An isoleucine on a strand of the target, a bacterial DUF4258 domain-containing protein, lay where the CDR2 and CDR3 loops of a nanobody binder converged. All structures and binding outcomes described here were computed, and none was measured in an experiment.

Target sequence: MEINNIRDAVRDMRLVWNKHILERMMKRGVSREEVKQAILYGEIIEEYPNDYPFPSCLILYNHLRPLHIVAAYSEENRNAYIITAYIPDSDHFESDLKTRRVQ

Starting nanobody: EVQLLESGGGLVQPGGSLRLSCAASGFTVGDYVMSWVRQAPGKGPEWVSGIHDIINYSYYADSVKGRFTISRDNSKNTLYLQMNSLRAEDTAVYYCAKSVYEGGRLVRDYRGQGTLVTVSS

Predicted starting complex, target first:
């Protein structure tokens, strides 16, 4: 997965927002602008090249508060999809919010 | 309580068709990645088809592409698998599955008891 493809989708307004992801973001107090900034300036901390239907990655953005974004990218239609966005906790990641706990 | 009840299996001749149903309770099928998995006698589980909740995109294993169609009816909370041009190698117990994202990864958590499809002359 090339992060520049997802970043280009943000810049070209090819970022797709599904109703379900928008509802989850609202409940968590996560804004669309926060997600866009996370994609543009965040760090890929995991890649899922074999995800279906499209390859995806996990992005960390820790500016005002930590945020995890899972984004997928379709080479076919050149759209990026926000799969989930959440404030990370200690259940799955170490205190650095990058290292996945082995459990 | 999450429950999945598969139905619609049976005995069919090669070239025939069947439509499988998966009635869900305890959750809304449209809110999760849903899939069909099959297990042939003496073999391990094989992923057949899925439908993604966010992307709203249907996906198929190469072995069934063009013959099988996954769909869902959110008003009935039911997942479907239309199986056409059936072959002997499609003989298996078919399960529907619900998956969720945990820590950024897709985890397949739940299956029903399955429905048997037998394709034989």

Numbering runs sequentially along each chain. Each variant was compared with its parent, the best design up to that point.

The first change, p.Glu102Asp, shortened a CDR3 glutamate that only grazed target His92 and Arg100. Predicted affinity held level, and the parent stayed. Asp102 rested against target His92 and hydrogen-bonded to it, and binder Gly104 gained a backbone hydrogen bond to target Tyr48, but these contacts brought no evident advantage.

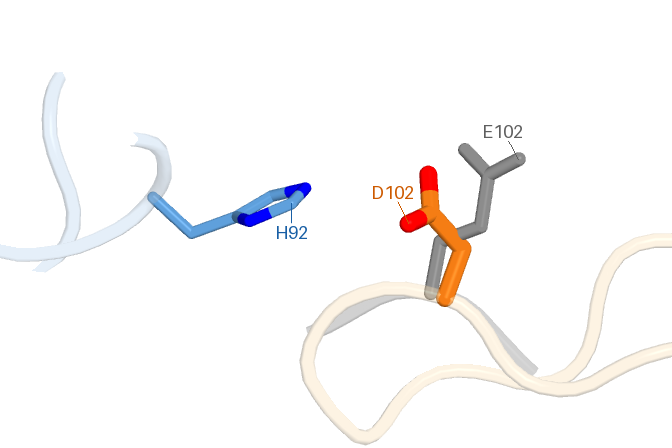
The p.Glu102Asp change, with the old side chain in gray, the new one in orange and target His92 in blue. These views use one predicted model apiece and draw its polar contacts as dashes; some don't hold up in repeat predictions, and the text doesn't count them.

Next, p.Asp53Asn neutralized a CDR2 aspartate that formed a salt bridge with target Arg24, while p.Arg105Asp reversed a CDR3 charge. Binder Arg105 had paired with target Glu46 and lain against Tyr48 and the like-charged Arg100. The variant was predicted to bind far worse. It could not be placed reliably on the target, perhaps because Glu46 repelled the new aspartate, though the two changes were not separated.

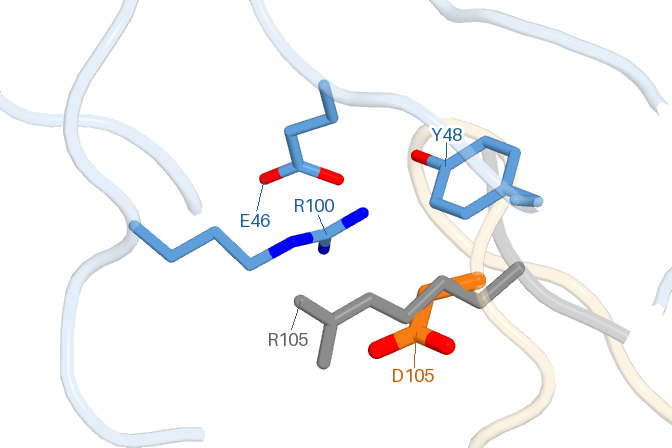
The p.Arg105Asp change with target Glu46, Tyr48 and Arg100.

On its own, p.Arg105His replaced the same partner of target Glu46. Predicted affinity decreased sharply, and no dependable arrangement emerged. Histidine, shorter and mostly uncharged, probably could not maintain the salt bridge.

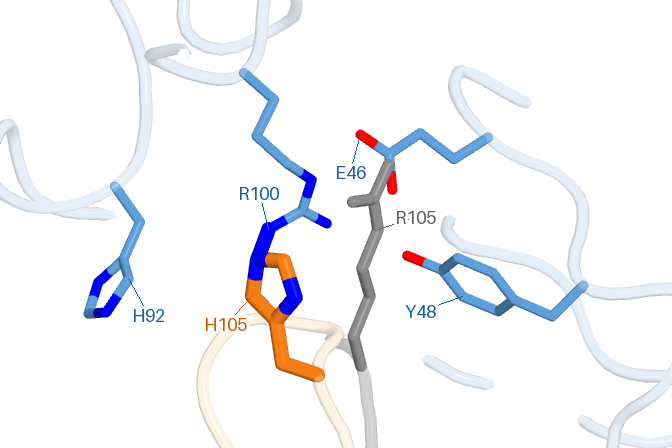
The p.Arg105His change with target Glu46, Tyr48, His92 and Arg100.

Another variant combined p.Arg105Asn with p.Tyr101Phe, which removed the hydroxyl from a CDR3 ring lying on target Ile83. It was predicted to bind much worse, and its position was uncertain. The phenylalanine's role was unresolved, but losing the arginine's reach and charge would fit all these replacements of binder Arg105.

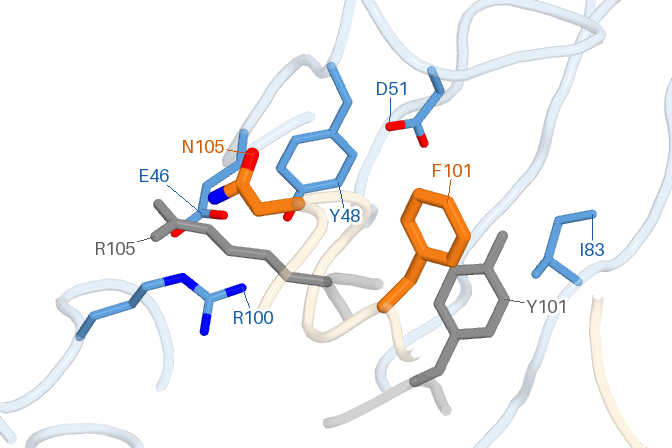
The p.Arg105Asn and p.Tyr101Phe changes with target Glu46, Tyr48, Ile83 and Arg100.

With p.Gly103Leu, a side chain was added to a CDR3 glycine whose backbone hydrogen-bonded to target Arg100. Predicted affinity decreased. The model was too uncertain to show new contacts, but leucine may have crowded the loop or restricted its bending.

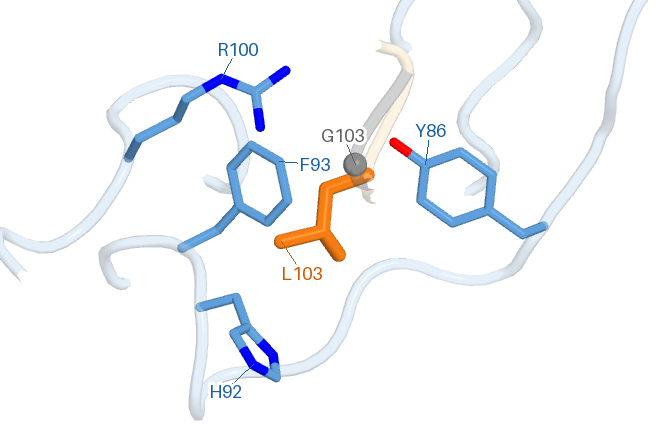
The p.Gly103Leu change with target Tyr86, His92, Phe93 and Arg100.

In CDR1, p.Gly30Asp replaced a glycine that brushed target His20, and it came with p.Asp53Asn at the salt bridge to target Arg24. This pair was predicted to bind better and became the parent. Binder Asp30 made a backbone hydrogen bond to target His20, and binder Asn53 traded the salt bridge for one to target Asn18. Either change could have helped, possibly by seating the loops more closely.

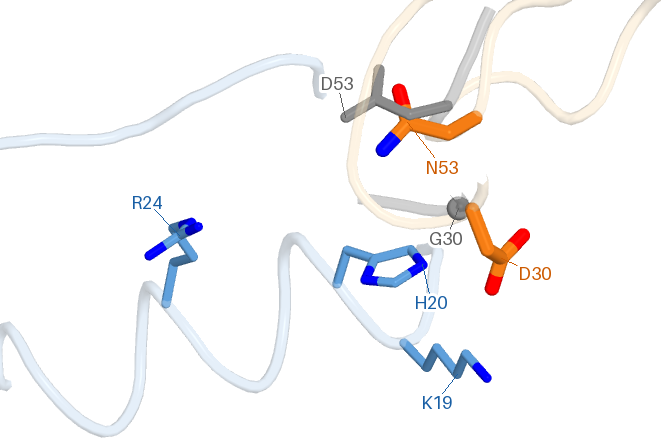
The p.Asp53Asn and p.Gly30Asp changes with target Lys19, His20 and Arg24.

The CDR2 change p.Ile54Asn put a polar group where isoleucine had nestled against target His20 and Ile83, with a backbone hydrogen bond to Asn18. The result was a decrease in predicted affinity. Asn54 hydrogen-bonded to target Arg24 and the backbone of Ile83, which apparently did not repay the lost packing. Polar groups must give up bonds to water to make such contacts.

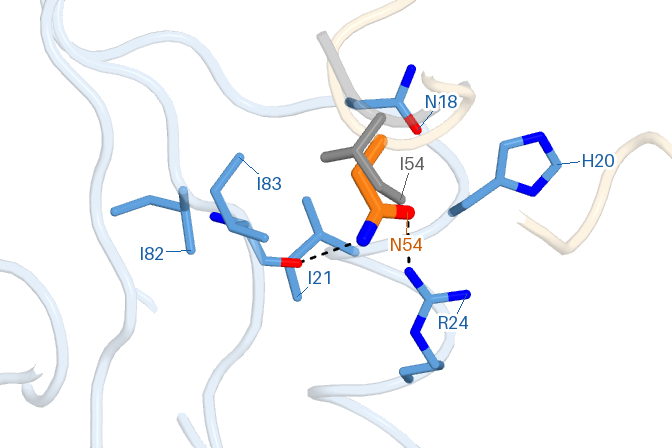
The p.Ile54Asn change with target Asn18, His20, Arg24 and Ile83.

Back in CDR1, p.Asp31Gln replaced an aspartate that now only skimmed target His20. The variant was predicted to bind about as well and was not kept. Gln31 formed a backbone hydrogen bond to target Arg24, and the even result suggested that a charge mattered little here.

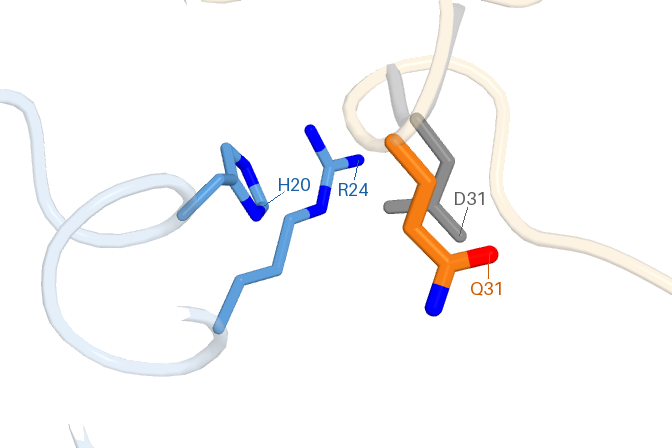
The p.Asp31Gln change with target His20 and Arg24.

The reversion p.Asn53Asp, at the residue whose backbone bonded to target Asn18, was paired with p.Glu102Asp, at the glutamate loosely touching target His92 and Arg100. Together they were predicted to bind worse. The salt bridge to target Arg24 returned, Asp102 engaged target His92, and binder Ile54 gained contact with target Ile21. Because Asp102 had earlier been harmless, the reversion seemed the likelier cause.

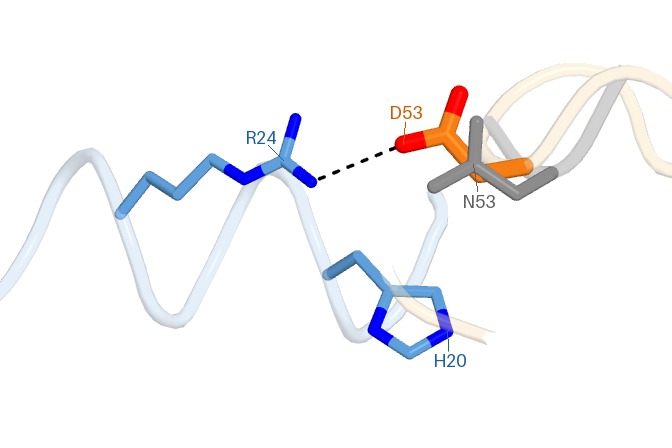
The p.Asn53Asp change with target His20 and Arg24.

Then p.Glu102Asp was made alone, shortening the glutamate near target His92 while binder Asn53 remained. Predicted affinity increased, and the change was carried forward. Asp102 again leaned on target His92 and hydrogen-bonded to it, plausibly because the shorter side chain held its carboxylate in place. This result tied the preceding loss to the reversion, although the contacts did not explain why Asp102 had made no difference in the starting design.

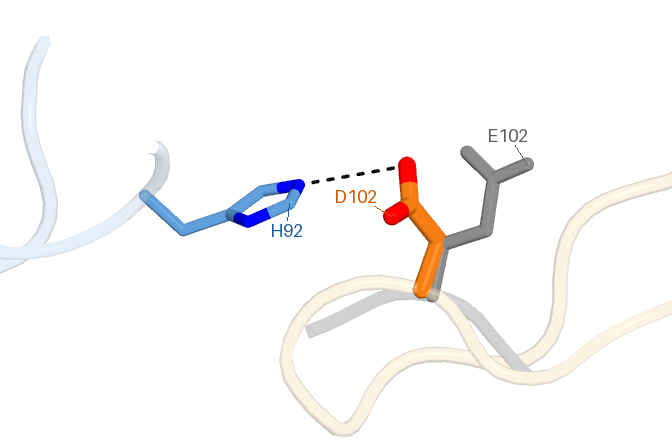
The p.Glu102Asp change with target His92.

The following variant joined p.Tyr57Asp, at a CDR2 ring covering target Pro53 and Phe54, with p.Arg105Trp, at the salt bridge to target Glu46. A large decrease in predicted affinity followed, with no trustworthy placement. A charge probably suited the nonpolar patch poorly, and tryptophan could form no salt bridge, so either might have been responsible.

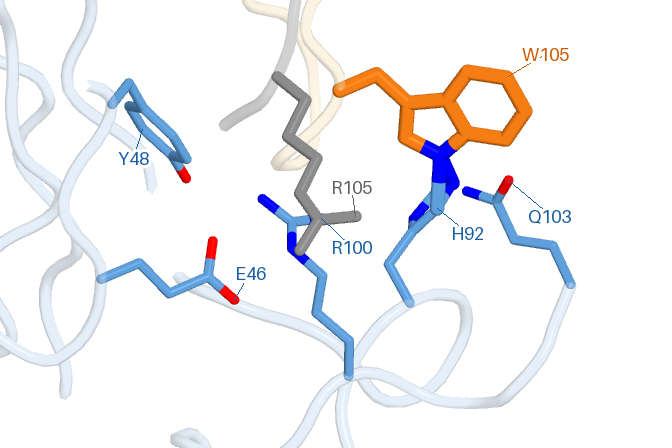
The p.Arg105Trp change with target Glu46, Tyr48, His92 and Arg100.

The single change p.Tyr57Met offered target Pro53 and Phe54 a flexible side chain in place of the ring. This variant was predicted to bind better and took over as parent. Met57 touched the same residues, leaving the gain unexplained, though it may have molded more closely to their nonpolar surfaces.

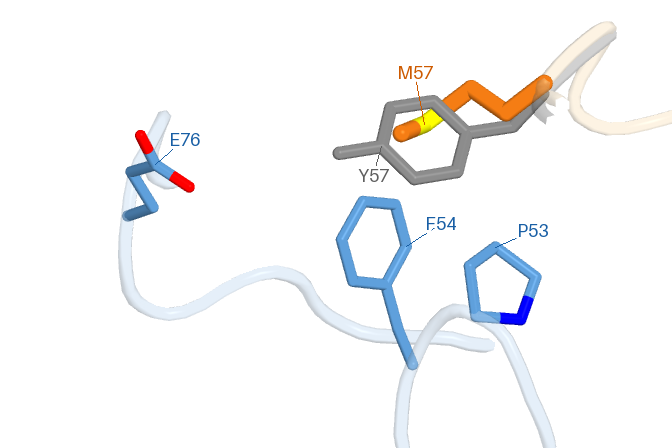
The p.Tyr57Met change with target Pro53, Phe54 and Glu76.

With p.Asp30Glu, the CDR1 aspartate that held target His20 through backbone and side-chain hydrogen bonds was lengthened. Predicted affinity was essentially unchanged, so aspartate stayed. Glu30 scarcely contacted the histidine, suggesting that those bonds contributed little.

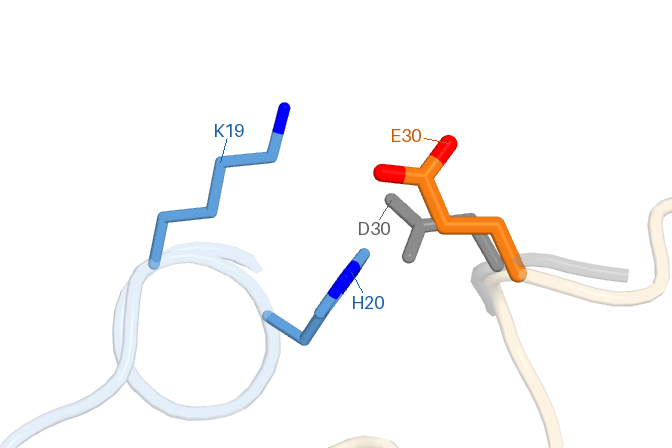
The p.Asp30Glu change with target Lys19 and His20.

Late in CDR3, p.Arg108Met altered a residue with no lasting target contact. The variant was predicted to bind much like the parent, which was retained. Met108 also made no persistent contact, the likely reason for the indifference.

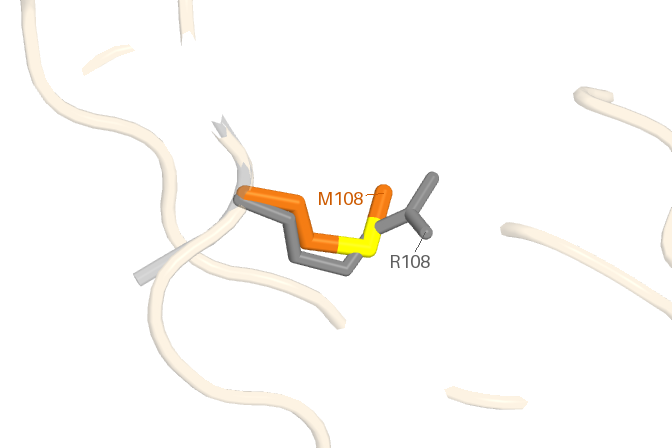
The p.Arg108Met change, with no target residue near enough to draw.

Two CDR3 changes came together in p.Tyr101Arg and p.Gly103Thr, at the ring on target Ile83 and the glycine bonded to target Arg100. Predicted affinity decreased steeply. Arg101 still touched Ile83 and formed a salt bridge with target Asp51, while Thr103 hydrogen-bonded to target Tyr86 and Arg100 and pressed against His92 and Phe93. However, binder His52 lost target Ile83, and binder Asp102 lost target His92. The new contacts seemingly displaced more useful ones, though neither change could be singled out.

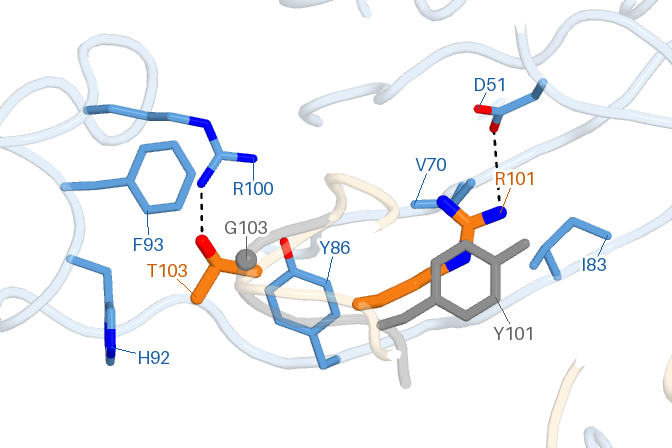
The p.Gly103Thr and p.Tyr101Arg changes with target Asp51, Ile83, Tyr86, His92, Phe93 and Arg100.

In CDR2, p.His52Leu replaced a histidine resting on target Pro53 and Ile83. The leucine variant was predicted to bind far worse. Leu52 kept only Pro53, and binder Asp30, Ile54 and Ile55 lost contacts around target His20 and Pro53. Binder Ile54 and Tyr101 gained packing against target Asn18 and Val70, respectively. These scattered shifts suggested that the flat histidine ring had helped position its neighbors.

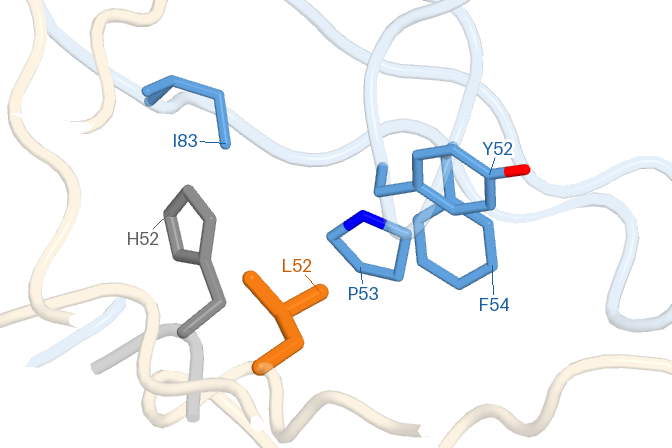
The p.His52Leu change with target Tyr52, Pro53, Phe54 and Ile83.

The change p.Gly104Leu enlarged a CDR3 glycine whose backbone hydrogen-bonded to target Tyr86. Predicted affinity decreased greatly. Leu104 lay against target Leu58, Tyr86 and Arg100, but that hydrogen bond disappeared, as did the links from binder Asp102 to target His92 and from binder Gly103 to target Arg100. The added bulk probably pushed the loop out of place.

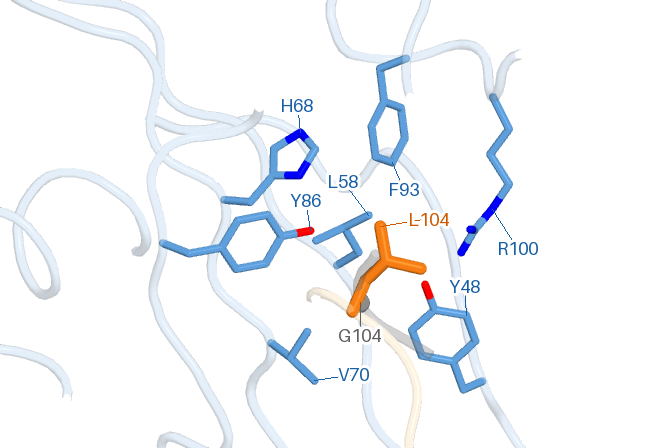
The p.Gly104Leu change with target Leu58, Tyr86, Phe93 and Arg100.

The best design carried p.Gly30Asp, p.Asp53Asn, p.Tyr57Met and p.Glu102Asp. It was predicted to bind far better than the start, with a confidently modelled interface.

Final nanobody: EVQLLESGGGLVQPGGSLRLSCAASGFTVDDYVMSWVRQAPGKGPEWVSGIHNIINMSYYADSVKGRFTISRDNSKNTLYLQMNSLRAEDTAVYYCAKSVYDGGRLVRDYRGQGTLVTVSS

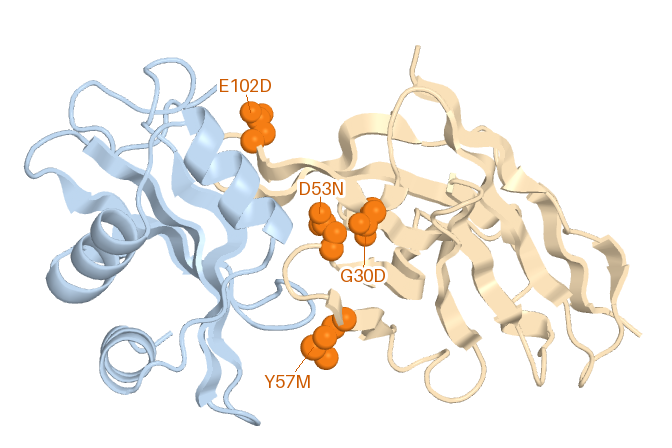
The whole final complex, with the target in pale blue, the binder in pale orange and side chains that differ from the start as orange spheres.

Overall, the predictions favored a binder that covered target Pro53, Phe54 and Ile83 with nonpolar or ring-shaped side chains: histidine at binder position 52, isoleucine at 54 and methionine at 57. Binder Ile55, Tyr59 and Tyr101 added to that cover, and framework Trp47 met target Tyr52, though none was varied alone. Asparagine was preferred to aspartate at binder position 53, even at the cost of a salt bridge, while positions 30, 31 and 108 tolerated the changes tried.

In CDR3, the predictions favored aspartate at 102 for target His92, glycines at 103 and 104 for backbone bonds to target Arg100 and Tyr86, and arginine at 105 for target Glu46. They disfavored replacing binder Arg105 or His52, putting a polar side chain at 54, or adding bulk to the glycine pair, even where new contacts appeared.